Interviewer: The target is L-rhamnose 1-dehydrogenase (NAD(P)(+)) from the Terrabacteria group, with this sequence: MQNVFLKGACIISEFSQRVVMITGGSRGIGGAIARGFGAEGARVVINHFKDDNNAADTAAIIRESGGETLTIDADVADSSQVGAMVAQVIETWGRIDILVCNAGICPFYDFLDISEEIWDRTLDVNLKGVFLVSQAVARHMVERGGGGRIIATSSISSMVGGTQQAHYCASKAGINLLIKSMALSLAPHQITCNAVLPGTVETALNRDALQDAAARIEYERKIPLGRVGQPDDITGAVMFLASQGAQWMTGSLIVIDGGTTSAFQ

The starting binder is a nanobody of 119 residues: QVKLQESGGGLVQPGESLTLSCAVSVRLDSGVNLGWYRQAPGKQREMVASIDGTDFTDYLDSVKGRFTVSRDNTKNTVKLQMNSLKPEDTAIYYCNARDEESIIPVRYWGQGTQVTVSS

Backbone model:
């Protein structure tokens, strides 16, 4: 039986001791991704911005599963804070192998009510933040050599519109082409760049609203797989894109939406 | 079950100040956007102020410089400081909470608190 556990661990353990940085990693999709890598023995950097309690909770779960963690409070929209964060990870663990750019916000406003301040903040976090963090990490990966993996969390709202989301849609669509351009630029350094495009995913706040049967039916009627997604529904694809099995994938946009955008728009 | 409870409304004279407070029944983290809306008789509800989990704020143009929104995540509260009150600020003020991390537009509302500024 020794070989059965070793074979299973070898198939999954490619992430053991790999340094994985996740922006917006304290809760939601980012938290699920952090826990997924931690369960595989990765050293997980949990970035958050002013979310200490959730970051601590996620870090505790990872340590209970035998993983290592480092939590860092940094605004991804601030280049000085991004530089300090990357420097701290390199000082602590010597490298970054996998970057997941997941930090993001979706403040709902009708198009005519979107203030310039909300527009700028949304683009700064969702788009500029991906650029700032991925550029800093890619410089490290290039200097270190040996390749790397960069995965960004976009959205189905990068491909199809929604009411109250014009600023969000613009920011997420920008990620899609940023990732493709990065893929071309970083391919000579064996760094792959891909995006996942989640659909409707449950959160702690919206879970209470989804207990109402009528509200749940309305949200789920557009989802062919018949349910709202969970954060863990995103984790598997992100980990696959980070794996050896995805070594020929770069510049790809991977929809994870339960079939929602496969139907007539 | 998410519950929001406003307090601090009342009757005041033009130019005076009030502080509204809202207690929120769930843990406030950076994924929760909080705000204040108001509804005057015969008018639609309008956003007055919002504050996100990073303390980023936005305001209705007519209240900029007079109203200040703040939040205390350790006390699960959001406050609206209302200075230089005018008769046109008379309304029922509602506390609001919503999710900023998913594409589901879920909103929770309080019962409201009356603010009346004498004409």
């Amino acid at each position: 039986m020794q070989n059965v556990f070793l074979k299973g661990a070898c198939i999954i353990s490619e992430f053991s001791q790999r340094v994985v940085m996740i922006t917006g990693g304290s809760r939601g999709i980012g938290g699920a991704i952090a826990r997924g890598f931690g369960a595989e023995g990765a050293r997980v950097v949990i970035n958050h911005f002013k979310d200490d309690n959730n970051a601590a909770d996620t870090a505790a779960i990872i340590r209970e599963s035998g993983g290592e963690t480092l939590t860092i409070d940094a605004d991804v929209a601030d280049s000085s804070q991004v530089g300090a964060m990357v420097a701290q990870v390199i000082e602590t663990w010597g490298r970054i192998d996998i970057l997941v750019c997941n930090a993001g916000i979706c403040p709902f406003y009708d198009f005519l009510d979107i203030s310039e301040e909300i527009w700028d903040r949304t683009l700064d976090v969702n788009l500029k933040g991906v650029f700032l963090v991925s550029q800093a990490v890619a410089r490290h990966m290039v200097e270190r050599g040996g390749g790397g993996r960069i995965i960004a969390t976009s959205s189905i709202s990068s491909m199809v519109g929604g009411t109250q989301q014009a600023h969000y849609c613009a920011s997420k669509a920008g990620i899609n082409l940023l990732i493709k351009s990065m893929a071309l630029s970083l391919a000579p350094h064996q760094i792959t760049c891909n995006a996942v495009l989640p659909g409707t995913v449950e959160t702690a706040l919206n879970r209470d609203a989804l207990q109402d049967a009528a509200a749940r039916i309305e949200y789920e009627r557009k989802i062919p797989l018949g349910r709202v997604g969970q954060p863990d529904d995103i984790t598997g694809a992100v980990m696959f894109l980070a794996s050896q099995g995805a070594q020929w994938m770069t510049g790809s946009l991977i929809v994870i939406d339960g079939g929602t955008t496969s139907a007539f728009q | 079950q998410v519950k929001l409870q406003e307090s601090g409304g009342g009757l005041v004279q033009p130019g005076e100040s009030l502080t509204l407070s809202c207690a929120v029944s769930v843990r406030l983290d950076s994924g929760v956007n909080l705000g204040w809306y108001r509804q005057a008789p015969g008018k639609q509800r309008e956003m007055v102020a919002s504050i996100d989990g990073t303390d980023f704020t936005d305001y209705l143009d007519s209240v900029k410089g007079r109203f200040t929104v703040s939040r205390d995540n350790t006390k699960n509260t959001v406050k609206l400081q209302m200075n230089s009150l005018k008769p046109e600020d008379t309304a029922i003020y509602y506390c609001n909470a919503r999710d900023e991390e998913s594409i589901i537009p879920v909103r929770y509302w309080g019962q409201g608190t009356q603010v009346t500024v004498s004409s």

Where does it sit?

Designer: Its CDR3 loop reaches in among target residues I156, Y168, T200 and Y219, running between the target's C106 to Y109 loop and its T203 to A209 stretch. CDR1 lies by target R27 and N54, and CDR2 by target F49, K50 and I118. Numbering is sequential along each chain, with no antibody scheme. All structures and binding effects here are computed, not measured in a laboratory.

Interviewer: The first step is E100->L, in CDR3. What happens?

Designer: Predicted binding is about the same as for the parent, meaning the best design so far, so the mutation is dropped. Leucine keeps glutamate's contact with target P107 and adds one with I105. The hydrogen bond to target C106 joins backbone to backbone, so it can survive a change of side chain.

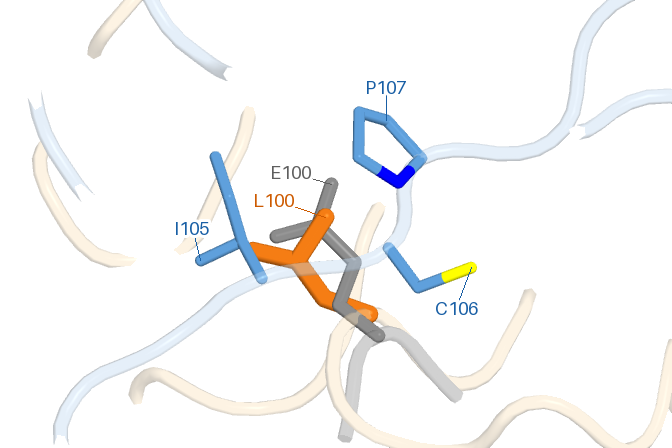
Binder mutation E100->L, with the old side chain gray, the new one orange, and target I105, C106 and P107 blue. Here and below, any dashes link polar atoms that lie close in one sampled model; the text goes by what most predictions agree on, which may be fewer bonds.

Interviewer: What about R107->K, further along CDR3?

Designer: It performs on a par with the parent in silico, and arginine stays. Arginine only grazes target F108 and Q164, and lysine only grazes Q164. One flexible, positive side chain replaces another with little consequence.

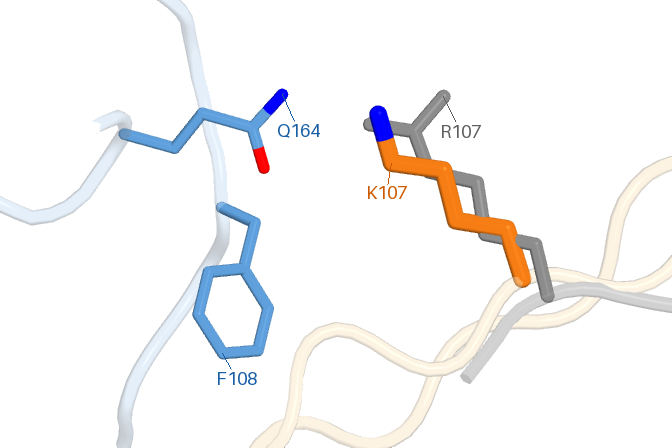
Binder mutation R107->K beside target F108 and Q164.

Interviewer: And P105->G, in the same loop?

Designer: That design is about as likely to bind, by the model, and is not kept. Proline rests against target F108, which glycine hardly reaches, and binder I103 loses its contact with target Y168. The contacts don't explain why these losses cost so little.

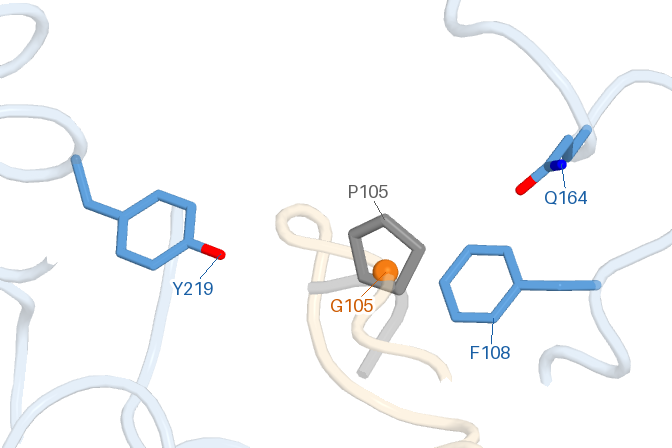
Binder mutation P105->G with target F108, Q164 and Y219.

Interviewer: How does I104->M fare, one position back?

Designer: It is a better predicted binder and becomes the parent. Isoleucine lies against target T200 and Y219, while methionine keeps Y219 and reaches target N206 and L210. Its longer, unbranched side chain probably suits the hydrophobic surface formed by that leucine and tyrosine. Binder R98 also gains a hydrogen bond to the backbone of target C106.

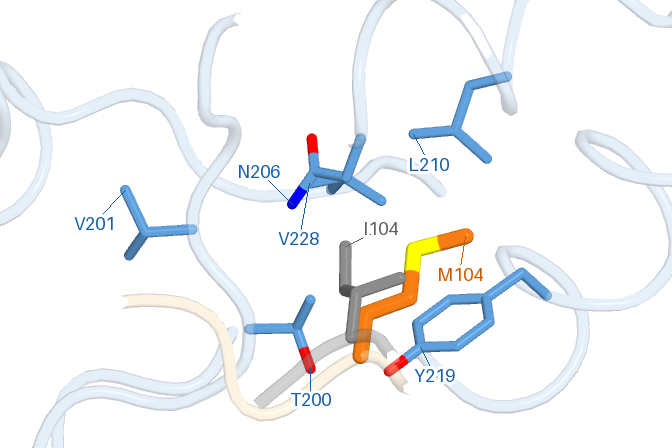
Binder mutation I104->M among target T200, N206, L210 and Y219.

Interviewer: What comes of D29->Y + F56->K + R98->K + D99->N, across all three CDRs?

Designer: Predicted binding is far weaker, and the set is discarded. In the parent, binder D29 hydrogen-bonds to target N54, and binder F56 lies on target E117, I118 and R121. Binder R98 and D99 hydrogen-bond to target C106 and T203, respectively. The variant cannot be placed reliably on the target, so there are no new contacts to compare, and no single mutation can be blamed.

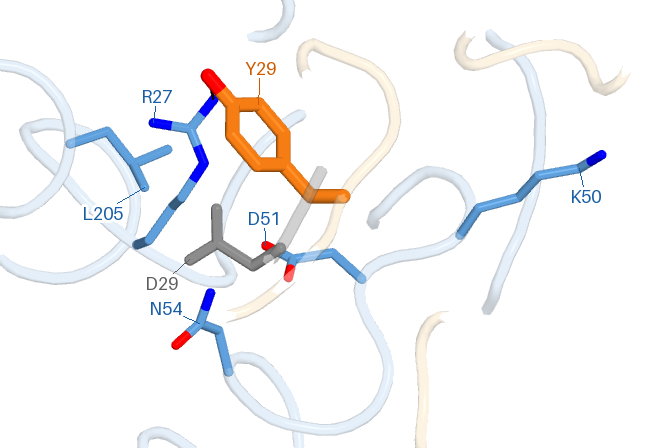
Binder mutation D29->Y with target R27, D51 and N54.

Interviewer: What does R107->H do in CDR3?

Designer: It outperforms the parent in silico and is carried forward. In this parent, arginine hydrogen-bonds to the backbone of target F108, whereas histidine bonds to target Q164. Since lysine made no difference, a compact, mostly neutral ring may fit here better than a long, charged chain. The gain comes even though CDR1 loses its hydrogen bonds to target N54.

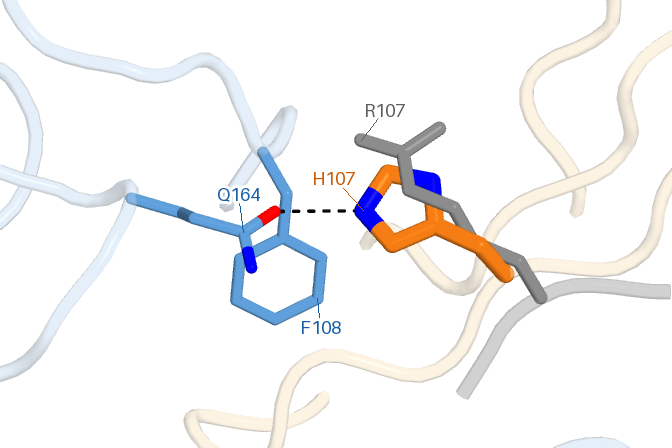
Binder mutation R107->H beside target F108 and Q164.

Interviewer: And E100->L on this parent?

Designer: Now it is a poorer predicted binder, so glutamate stays. The backbone bond to target C106 persists and leucine adds contact with target P107, while binder P105 loses contact with target Q164. Those changes don't clearly explain the drop, but a mutation that is neutral in one parent can evidently be costly in another.

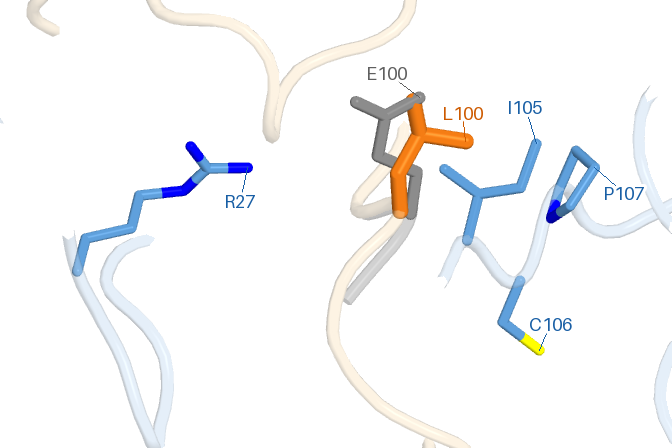
Binder mutation E100->L with target R27, I105, C106 and P107.

Interviewer: How about S30->A + R98->Q + E101->D + Y108->F, in CDR1 and CDR3?

Designer: This design is more likely to bind, by the model, and becomes the parent. Binder A30 gives up serine's hydrogen bond to target R27 and sits against target D51. Binder Q98 keeps arginine's bond to the backbone of target F108 without the charge, and binder D101 keeps the salt bridge to target R27 with a shorter chain. Binder F108 loses tyrosine's hydrogen bonds to target D208 and A209 but lies against target L205 and D208. The mutations arrive together, so the credit belongs to the set.

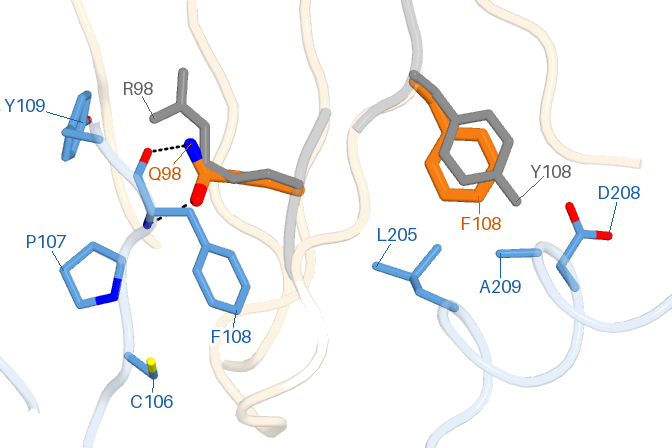
Binder mutations R98->Q + Y108->F with target F108, Y109, L205, D208 and A209.

Interviewer: What happens with M104->I, restoring the original CDR3 residue?

Designer: It underperforms in silico, and methionine remains. Isoleucine touches target T200, N206 and Y219 but misses L210. The swap has now favored methionine in both directions and in different parents, which supports the idea that reaching target L210 matters.

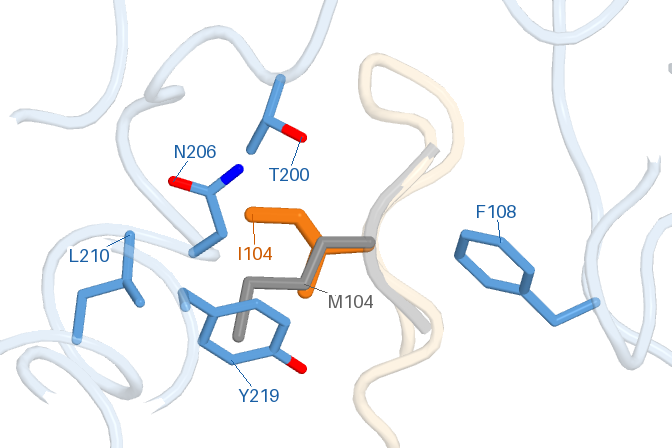
Binder mutation M104->I among target T200, N206, L210 and Y219.

Interviewer: And Q98->L, near the start of CDR3?

Designer: That is a far poorer predicted binder and is rejected. Leucine still touches target F108, but its side chain cannot hydrogen-bond to that residue's backbone. The nanobody shifts, and its V2 loses contact with target D208. Both arginine and glutamine hydrogen-bond to this target loop, so a donor here may help hold the binder in place.

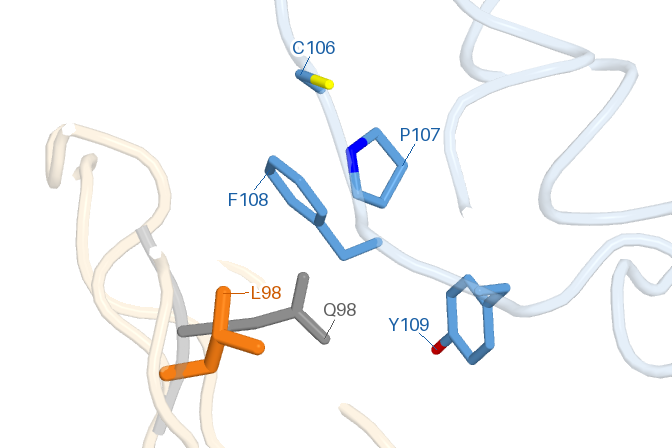
Binder mutation Q98->L beside target C106, P107, F108 and Y109.

Interviewer: What does H107->F bring to CDR3?

Designer: Predicted binding is essentially unchanged, so histidine stays. Phenylalanine replaces the hydrogen bond to target Q164 with packing against target F108 and Q164. That bond therefore seems replaceable, and histidine's advantage over arginine may come from having a ring or shedding the charge.

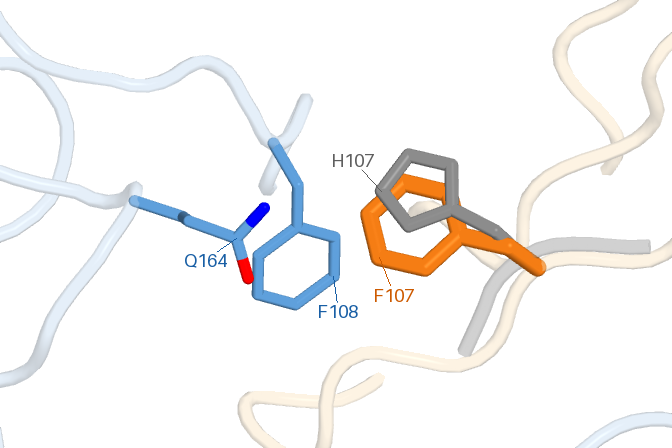
Binder mutation H107->F beside target F108 and Q164.

Interviewer: How does G31->I + T54->E + F56->W + I103->L fare, spanning the three CDRs?

Designer: It is far less likely to bind, by the model, and the parent stands. Binder I31 gains contact with target L205, and binder W56 adds target I118. Binder E54 loses the backbone hydrogen bond to target K50, while binder L103 loses target T200 but keeps isoleucine's other partners. These modest changes don't account for so large a drop. Replacing a flexible glycine could strain CDR1, but no variant isolates that.

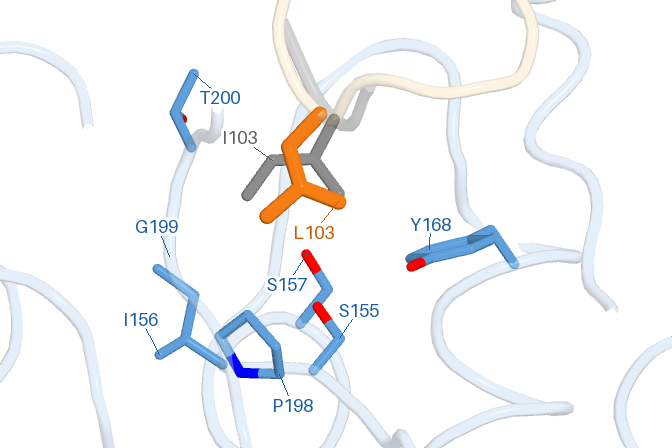
Binder mutation I103->L among target I156, Y168, G199 and T200.

Interviewer: What about V26->M + F56->V + E100->R + P105->I, also across the CDRs?

Designer: Predicted binding is weaker, so none is kept. Binder M26 settles against target L205, and binder I105 keeps proline's partners. Binder V56 loses the aromatic ring's contacts with target E117 and R121. Binder R100 retains the backbone bond to target C106 but brings a positive charge near target R27. Lost packing and repulsion are both plausible causes.

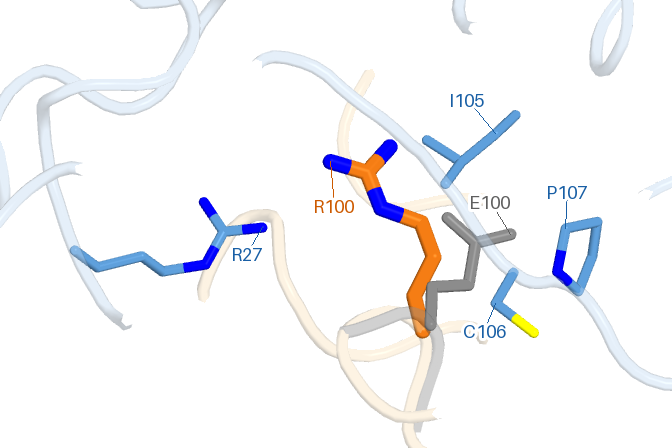
Binder mutation E100->R with target R27, I105, C106 and P107.

Interviewer: And N33->I + S50->T + S102->D + F108->Y, again touching each CDR?

Designer: It roughly matches the parent in silico and is not adopted. Binder I33 gains contact with target P107, while binder T50 loses the hydrogen bond to target Y109. The nanobody shifts, so its D102 bonds to target Q211 where serine bonded to N206, and its residue 108 moves from target L205 and D208 to L210. Gains and losses may cancel in this different arrangement.

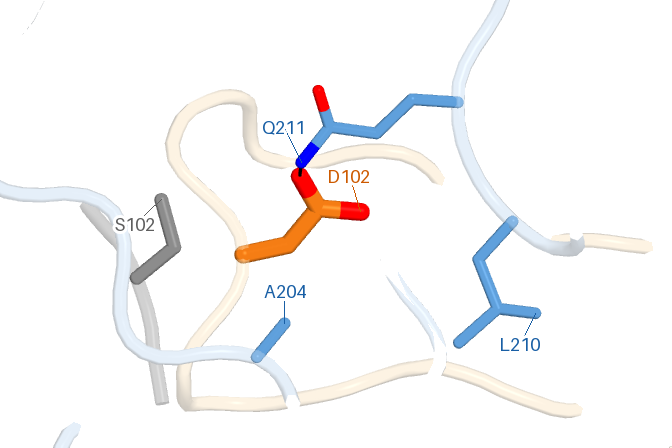
Binder mutation S102->D, with the old binder laid onto the new pose, near target A204, L210 and Q211.

Interviewer: What happens with A30->S, restoring the original CDR1 residue?

Designer: It is neither a better nor a poorer predicted binder, and alanine stays. Serine keeps the contact with target D51 and regains the hydrogen bond to target R27. This suggests that the earlier gain from the set containing S30->A came from somewhere among its CDR3 mutations.

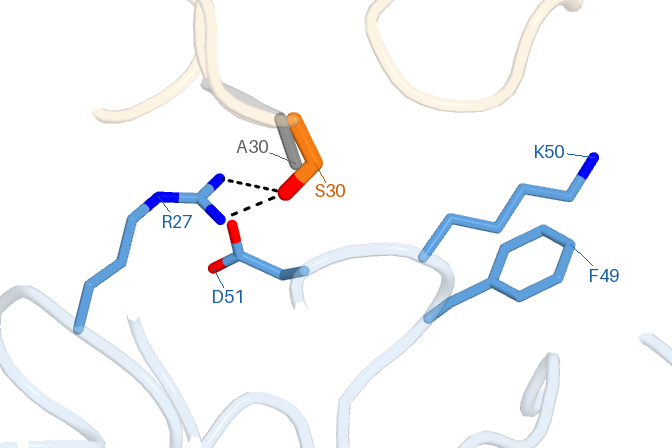
Binder mutation A30->S with target R27, F49, K50 and D51.

Interviewer: How does D99->F do, in CDR3?

Designer: It underperforms in silico and is dropped. Aspartate hydrogen-bonds to target T203 and nestles against T203 and L205, whereas phenylalanine only brushes target F108 and A209. The nanobody shifts, and its N-terminal residues let go of target D208 and Q211. A bulky ring probably cannot fill the role of this small, polar residue.

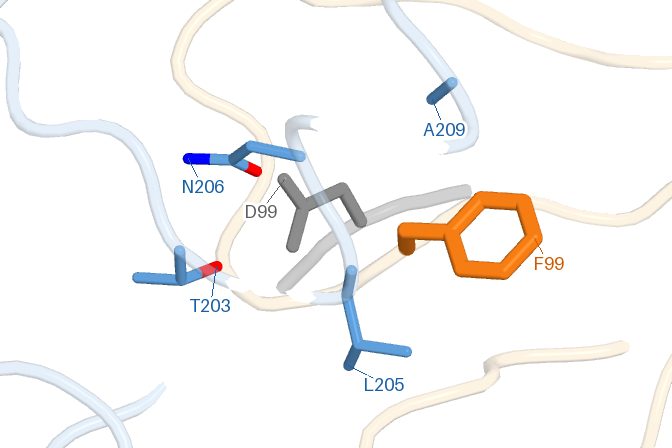
Binder mutation D99->F with target T203, L205, N206 and A209.

Interviewer: Which design comes out best overall?

Designer: The one carrying S30->A + R98->Q + E101->D + I104->M + R107->H + Y108->F. Its predicted binding is far stronger than the starting nanobody's, and its interface is modelled with confidence. Its sequence is: QVKLQESGGGLVQPGESLTLSCAVSVRLDAGVNLGWYRQAPGKQREMVASIDGTDFTDYLDSVKGRFTVSRDNTKNTVKLQMNSLKPEDTAIYYCNAQDEDSIMPVHFWGQGTQVTVSS

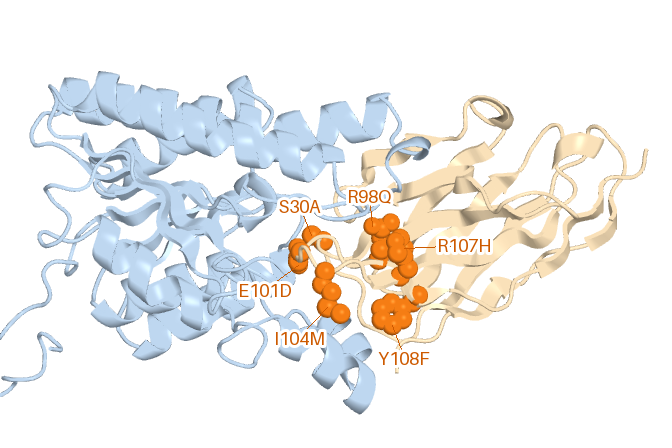
The whole final complex, with the target pale blue, the binder pale orange, and side chains that differ from the start as orange spheres.

Interviewer: So what does this target want from a binder?

Designer: The predictions favor an interface carried mainly by CDR3. The clearest preferences are methionine at binder position 104, reaching target L210 and Y219, and histidine or phenylalanine at binder 107, beside target Q164. They also favor a hydrogen-bond donor such as glutamine at binder 98, for the backbone of target F108, and a small polar residue such as aspartate at binder 99, for target T203.

Other features appear in the best model but are never tested alone: binder I103 against target I156 and Y168, an acid at binder 101 facing target R27, and aromatic rings at binder 56 and 108, lying on target R121 and L205 respectively. Binder positions 30 and 105 tolerate the single changes tried.

The predictions argue against hydrophobic replacements at binder 98 and 99 and against isoleucine at 104. They favor keeping glutamate at binder 100 over leucine and, less certainly, over a positive residue so close to target R27.